# Tuning a nanobody against an actinomycete monooxygenase

The surface this nanobody covered on its target, a monooxygenase from Actinomycetes, was largely helical, bordered by strands and a short loop, and mixed aromatic with charged side chains. Every structure and binding effect described here was computed, not measured.

Target sequence: MSADQPGPASGGPATFVNSFTLRTSPEEFEDVFAHTARFMERQPGFLGYTLVRHLEKPHSYVNIARWSDVAAFRAAVGQTDFRPHAEALRAISTSSSNLYLERHSAIGEAR

Starting nanobody: EVQLVESGGGLVKPGGSLRLSCAASGFTISDGIMAWFRQAPGKEREFVSAIPSDDWILYADSVKGRFTISRDNAKNSLYLQMNSLRAEDTAVYYCAADLNGGFFSDDGEFDVWGQGTLVTVSS

This is the structural model for those sequences.
């Protein structure tokens, strides 16, 4: 049985979650992050992102980004042109990241 | 053996200048991220400046316009030119290198650290 094969797991949208702890001010981090976001927005398969800051810990951020599939994400981060963005973020923060498959979502009722 | 050795610290009056040096051995400084950090007494270590392998130079807001990071690949050395020094710049300054930290690394720390050099800004 091949129930644990990765093939079906790559179908459909993927969500990338990256948790940051800043070495710099929130304002400096957000400026650098915006550079990376502009690069990613042009990549095939990028669907969108939301950068959030922890309610009580101003130096704790999470980026939540959606991609059409895992292959699109891997292609984007594998480009040579991504390296400067990765290094800049690494210089000013530490991070921990994971890649997920989207299972369920809903949009709440207005009001 | 991989080492970073800082020098150039000392006592300086407000408004003065100092140039810190960091000599690297056992690795090539252009192959990774080089950075300066500082730690004032009783405070957490804080980021000052970094120069990644592609020279996207980064500064903390508190030092922009006053400090300049540079490297000399021929001498395998990193520098920090500090101008218009203020009392709040008093700290031990550390040179650091990150040679293997990828975007997806979980360790979060720079790989190599110097012993530090003390800068005191006082009347």
């Amino acid at each position: 049985m091949s129930a644990d094969q990765p093939g079906p797991a790559s179908g459909g949208p993927a969500t990338f979650v990256n948790s940051f702890t800043l070495r710099t001010s929130p304002e400096e981090f957000e400026d650098v992050f915006a550079h990376t976001a502009r690069f990613m927005e042009r990549q095939p398969g990028f669907l969108g992102y939301t950068l959030v800051r922890h309610l009580e810990k101003p130096h704790s951020y999470v980026n939540i980004a959606r991609w059409s599939d895992v292959a699109a994400f891997r292609a984007a981060v594998g480009q040579t042109d991504f390296r400067p963005h990765a290094e800049a973020l690494r210089a000013i923060s530490t991070s921990s990241s994971n890649l997920y498959l989207e299972r369920h979502s809903a949009i709440g009722e207005a009001r | 053996e991989v080492q970073l050795v800082e020098s150039g610290g000392g006592l300086v009056k407000p408004g003065g200048s100092l140039r810190l040096s960091c000599a690297a051995s056992g690795f090539t400084i252009s192959d990774g991220i080089m950075a300066w950090f500082r730690q004032a007494p009783g405070k957490e270590r804080e980021f000052v400046s970094a120069i990644p392998s592609d020279d996207w130079i980064l500064y903390a807001d508190s030092v922009k316009g006053r400090f300049t990071i540079s490297r000399d690949n021929a001498k395998n050395s990193l520098y920090l030119q500090m101008n218009s020094l203020r009392a709040e710049d008093t700290a031990v300054y550390y040179c650091a290198a990150d040679l293997n930290g990828g975007f997806f690394s979980d360790d979060g720390e720079f790989d190599v650290w110097g012993q530090g050099t003390l800068v005191t800004v006082s009347s």

Residues are numbered sequentially along each chain, not by an antibody scheme. In the starting model, the nanobody's CDR2 lay against target H35, P84, E87 and A88, while CDR3 reached target F16, R23 and R90. Each variant was built on, and compared with, the best design so far, called the baseline.

## Variant 1

The affinity of Y59I+S105F was estimated to be lower than that of the starting baseline. Binder Y59 in CDR2 had only grazed target E28, as had S105 in CDR3 with target R90. The variant could not be placed reliably, and such marginal contacts did not explain the loss.

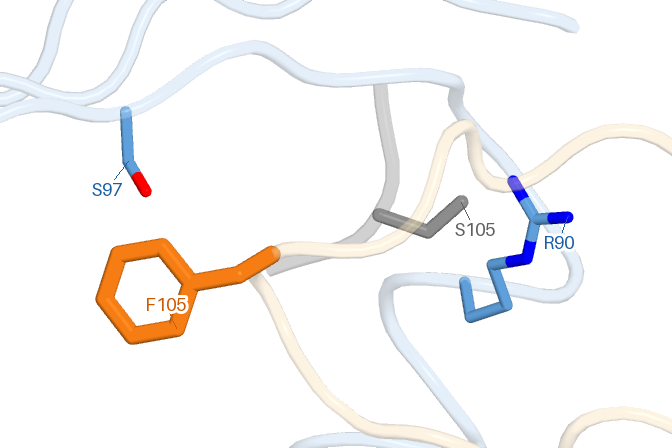
S105F is overlaid on the earlier pose near target R90 and S97, with the old side chain gray, the new one orange and target residues blue. These views use one predicted model apiece and draw its polar contacts as dashes; a bond that most other predictions lack is treated as absent in the text.

## Variant 2

With P52V+F103Y, modelled binding appeared diminished. Binder P52 in CDR2 had rested on target E87, and F103 in CDR3 on target F16, F82 and A86. No dependable pose emerged to show whether losing the proline ring or adding a hydroxyl beside a nonpolar patch mattered more.

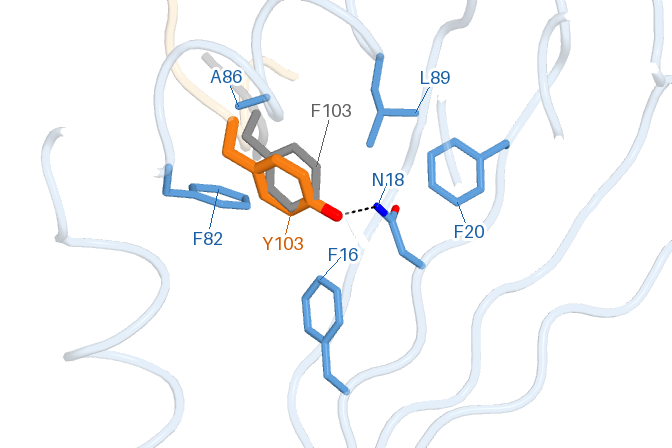
F103Y is shown with target F16, N18, F82 and A86.

## Variant 3

For I33R+G108D, predicted binding was lower. Binder I33 in CDR1 had lain against target E87 and R90, while G108 in CDR3 made a backbone hydrogen bond to target R23. The new pose was uncertain, but arginine may have been repelled by R90, or aspartate may have strained a backbone suited to glycine.

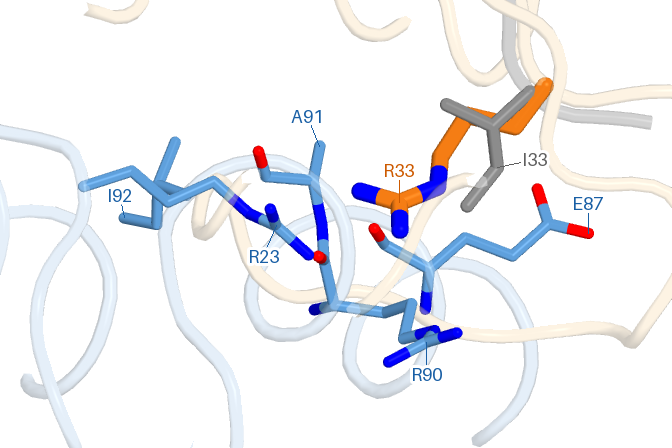
I33R is overlaid on the earlier pose near target E87, R90 and A91.

## Variant 4

Introducing W56V+G108D+F110Y lowered the computed affinity. Binder W56 in CDR2 had spread across target V32, H35, P84, H85 and A88, a surface valine could hardly cover. The CDR3 mutations altered the glycine bonded to target R23 and the ring touching R23 and A91. Without a reliable pose, all three remained suspects.

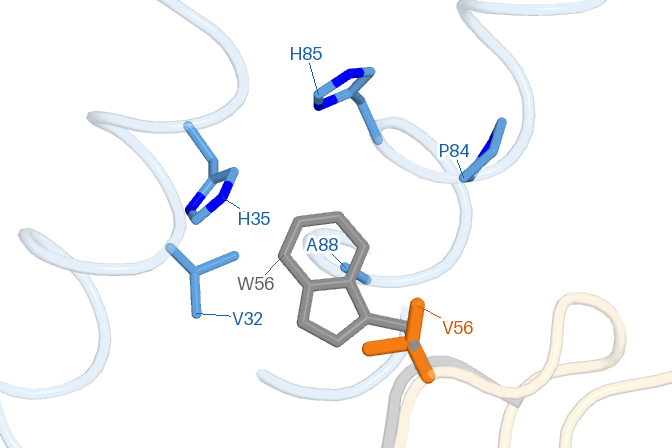
W56V is overlaid on the earlier pose among target V32, H35, P84, H85 and A88.

## Variant 5

The P52Y+G108Y variant's affinity was estimated to fall below the baseline's. Both mutations put large rings where compact binder residues had met target E87 and R23. Crowding was a plausible cause, although the model settled on no clear arrangement.

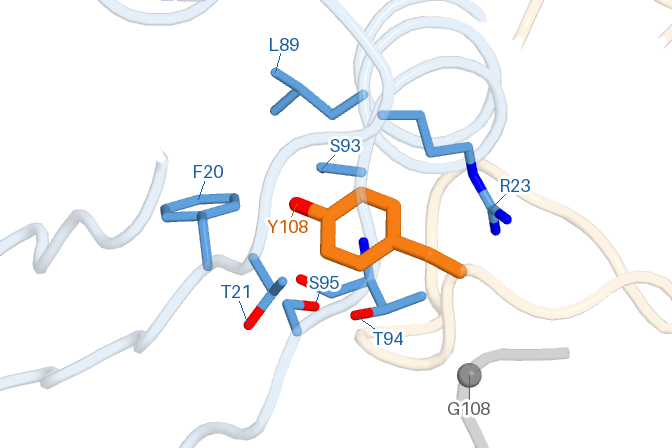
G108Y is overlaid on the earlier pose near target R23, S93, T94 and S95.

## Variant 6

In the presence of F103L+F110M, predicted binding appeared weaker. These CDR3 mutations kept hydrophobic character but removed the rings facing target F16, F82 and A86 on one side and R23 and A91 on the other. Shape may therefore have mattered, though no trustworthy pose showed it.

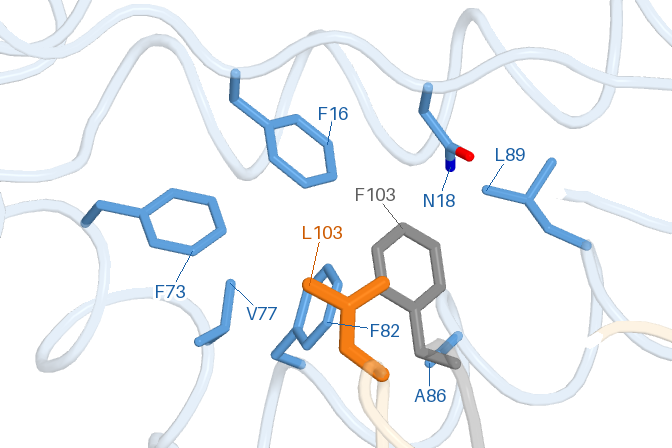
F103L is shown with target F16, F73, V77, F82 and A86.

## Variant 7

For S53R+F103Y, computed binding held steady. Binder R53 in CDR2 kept the backbone hydrogen bond to target E87 and traded serine's side-chain bond for a salt bridge, but also approached the positive target R83. Binder Y103 retained phenylalanine's packing and hydrogen-bonded to target N18. Gains and repulsion may have cancelled, and the starting design remained the baseline.

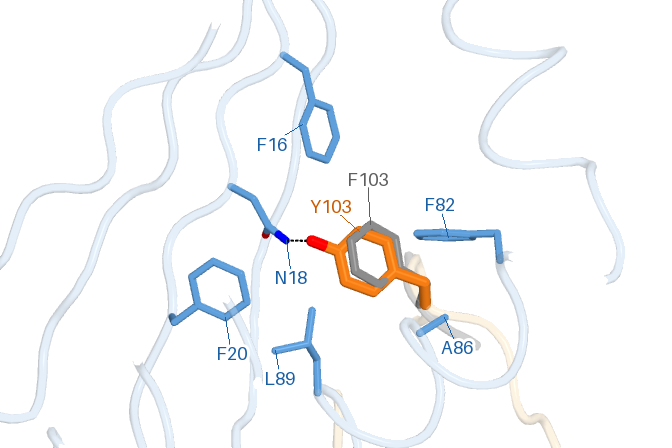
F103Y is shown beside target N18, F16, F82 and A86.

## Variant 8

The pair W56F+F104L reduced predicted affinity. Both shrank binder side chains: W56 had covered the patch around target H35, and F104 in CDR3 had touched target F16, F73 and V77. Poorer filling of either site was possible, but the variant's placement was unresolved.

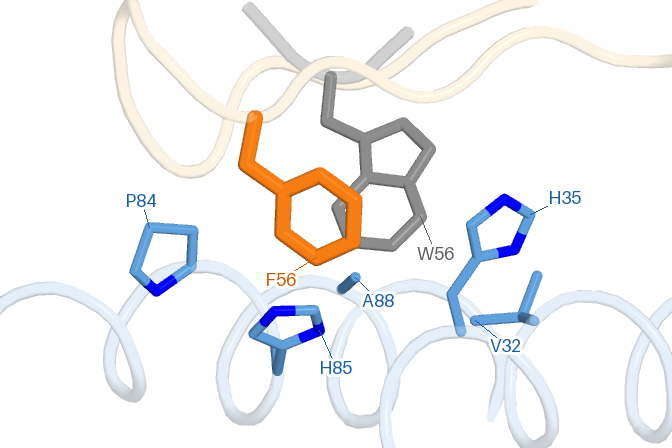
W56F is shown with target V32, H35, P84, H85 and A88.

## Variant 9

The affinity of P52T+W56R was estimated to exceed the baseline's, and both mutations were carried forward. Binder T52 kept proline's contact with target E87 and added A88. Binder R56 retained only target H35 from tryptophan's broad footprint, and binder F110 lost its packing against target R23. Threonine may have seated CDR2 better on the helix, but the contacts alone did not explain the gain.

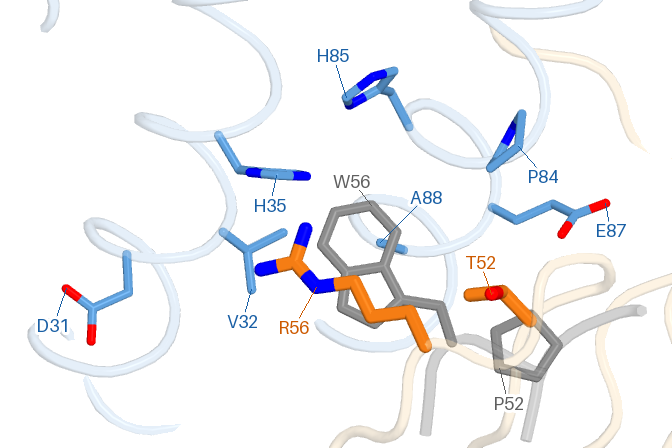
W56R and P52T are shown with target V32, H35, E87 and A88.

## Variant 10

With R56M+D98S, modelled binding appeared sharply diminished. The mutations removed the binder's arginine at target H35 and the CDR3 aspartate that formed a salt bridge with target R90. No convincing pose remained. Losing that bridge was a likely cost, though inseparable from the change at position 56.

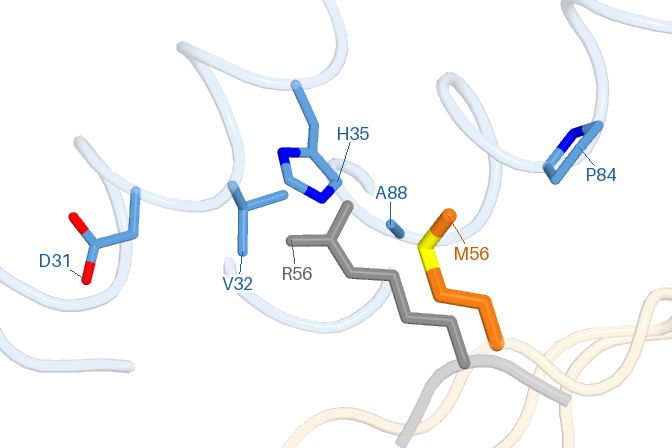
R56M is shown with target D31, V32 and H35.

## Variant 11

For T52P+F103Y, predicted binding was far lower. Binder T52 had touched target E87 and A88, and F103 the patch around target F16; the variant had no reliable placement. Since Y103 had been tolerated in variant 7, suspicion fell more on restoring proline alongside R56.

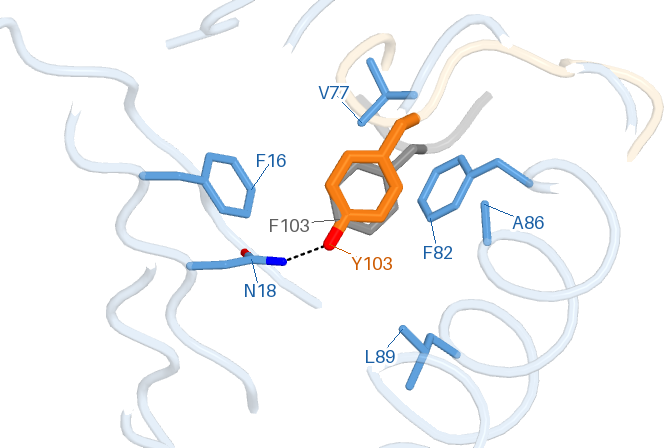
F103Y is shown with target F16, V77, F82 and A86.

## Variant 12

Combining R56Y+F103Y lowered the computed affinity. Binder Y56 touched target A88 instead of H35, while Y103 kept its packing and hydrogen-bonded to target N18. Elsewhere, binder F47, T52 and S105 lost contacts with target T24, A88 and R90, respectively. These scattered losses suggested a shift in seating that the new bond could not offset.

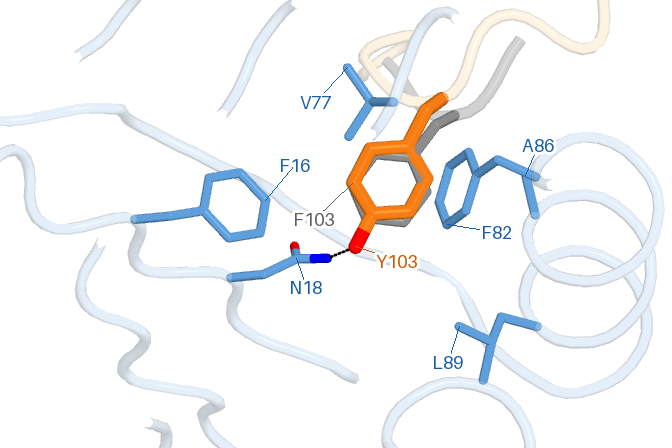
F103Y is shown near target N18, F16, F82 and A86.

## Variant 13

The I33L+F103Y+E109Y variant's affinity was estimated to be higher, making it the new baseline. Binder L33 added target R90 to the E87 and A91 contacts that isoleucine had in the preceding baseline. Y103 packed as phenylalanine had, while Y109 in CDR3 gave up a backbone hydrogen bond to target R90 and only brushed it and R23. Binder G102 gained a backbone hydrogen bond to R90 as S105 lost its bond there. Reorganization around that arginine may have helped, but no single mutation could be credited.

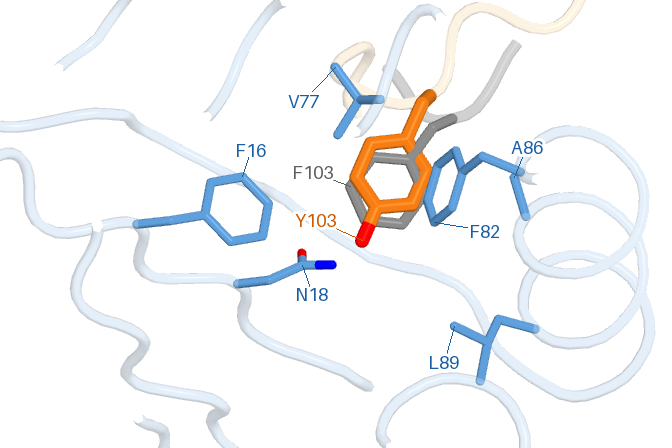
F103Y is shown among target F16, F82, A86 and L89.

## Variant 14

In the presence of T52Y+D107H+G108D, predicted binding appeared greatly weakened. Tyrosine added bulk where binder T52 had met target E87 and A88, histidine removed the salt bridge from CDR3's D107 to target R90, and aspartate replaced the glycine bonded to target R23. Each was a plausible liability, and no clear pose distinguished them.

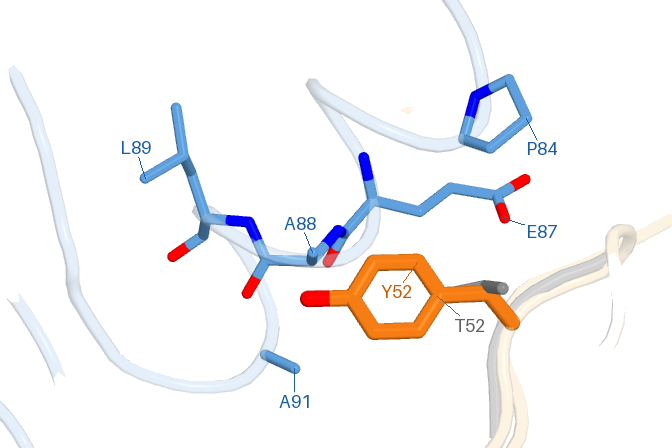
T52Y is overlaid on the earlier pose near target E87, A88 and A91.

## Variant 15

For D54R+R56G, computed binding was much lower. Binder D54 in CDR2 had leaned on target P84, and R56 by now on H35 and A88. The pose became uncertain. Glycine offered no side chain for that packing and may have loosened the loop, and a nearby arginine evidently did not compensate.

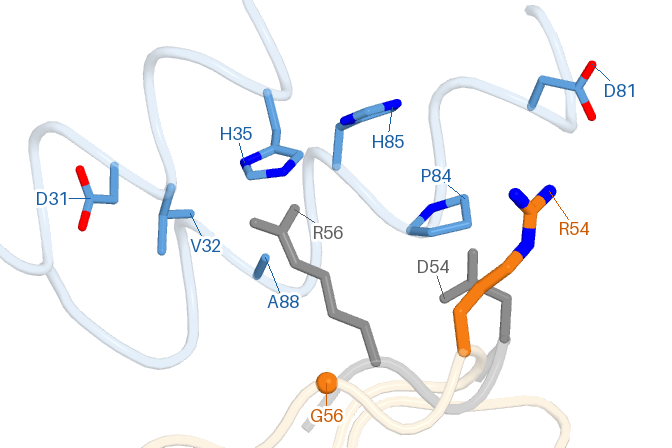
D54R and R56G are shown with target H35, P84 and A88.

## Variant 16

Introducing T52V+R56Q cut predicted affinity steeply. The binder's former contacts with target E87, A88 and H35 could no longer be traced in a reliable model. Valine resembles threonine without its hydroxyl, and glutamine is polar but uncharged, so the hydroxyl, arginine's charge and reach, or both may have mattered.

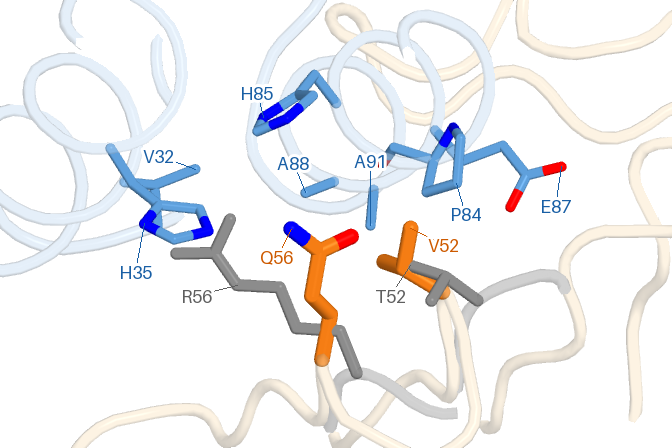
R56Q and T52V are overlaid on the earlier pose near target H35, E87 and A88.

## Variant 17

The affinity of I57T+F104Y was estimated to be above the baseline's, and both mutations were kept. Binder position 57 in CDR2 had no persistent target contact before or after. Y104 still touched target F16 and V77 but lost F73 and a backbone hydrogen bond to S97, while binder R56 lost target A88. These contacts did not explain the improvement.

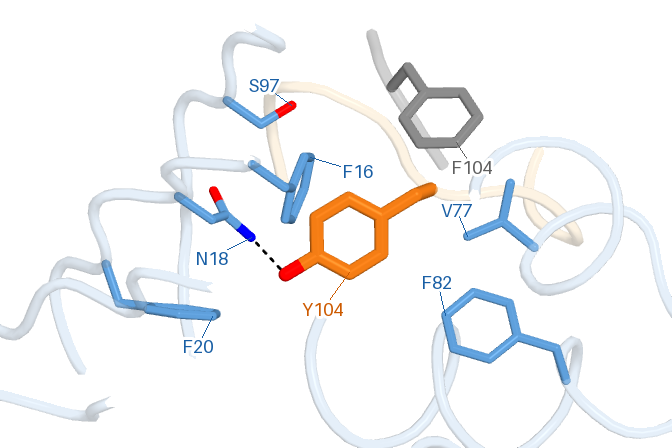
F104Y is shown near target F16, V77 and S97, with the old binder overlaid on the new pose.

## Variant 18

With D55G+N100K, modelled binding appeared enhanced, and the pair was retained. Binder position 55 in CDR2 had no lasting target contact either way. In CDR3, K100 lay against target R90 despite their like charges, where asparagine had made no steady contact. Binder D98 gained packing on R90, and Y103 reached target F73 and hydrogen-bonded to S97, while binder Y104 left target F16. CDR3 may have settled more favorably, though glycine could also have eased the CDR2 turn.

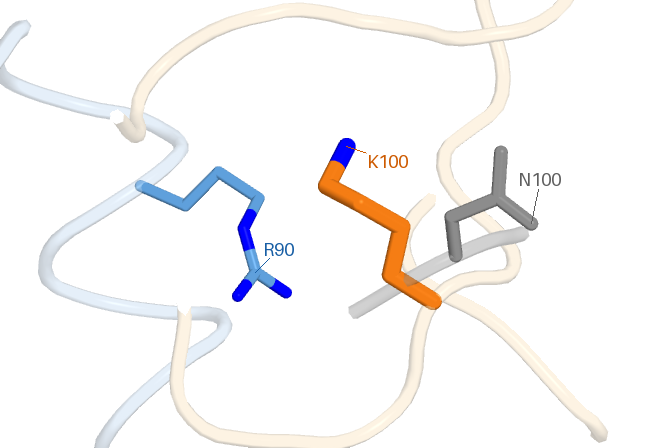
N100K is shown beside target R90.

## The resulting design

Variant 18 was the best overall, predicted to bind far better than the start, with a confidently modelled interface. It carried I33L+P52T+D55G+W56R+I57T+N100K+F103Y+F104Y+E109Y.

Final sequence: EVQLVESGGGLVKPGGSLRLSCAASGFTISDGLMAWFRQAPGKEREFVSAITSDGRTLYADSVKGRFTISRDNAKNSLYLQMNSLRAEDTAVYYCAADLKGGYYSDDGYFDVWGQGTLVTVSS

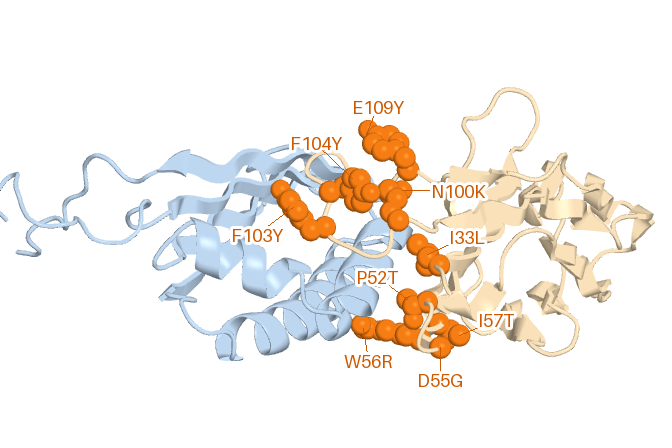
The final complex is shown with the target pale blue, the binder pale orange and side chains that differ from the start as orange spheres.

## What this target wants

The predictions favored a binder that surrounded target R90, using aspartates at 98 and 107 for salt bridges, L33 and K100 for packing, and the backbone of G102. Along the same helix they favored small polar residues, with binder T52 against target E87 and A88 and S53 hydrogen-bonded to E87. Arginine at 56 against target H35, paired with T52, was preferred to the broader tryptophan paired with proline.

The patch of target F16, F73 and V77 was best served by an aromatic residue at binder 103, ultimately tyrosine, with another ring beside it at 104. Binder S105, D106 and D107 hydrogen-bonded along the target strand from S95 to S97, while framework F37 and F47 and the backbone of G108 held target R23.

The predictions disfavored variants that replaced G108, put valine or tyrosine at 52, put leucine at 103 or 104, removed either aspartate bridging to R90, or exchanged R56 once it was present. Because the mutations always came in groups, these preferences are inferences from combinations, and a longer list of contacts did not reliably mean stronger predicted binding.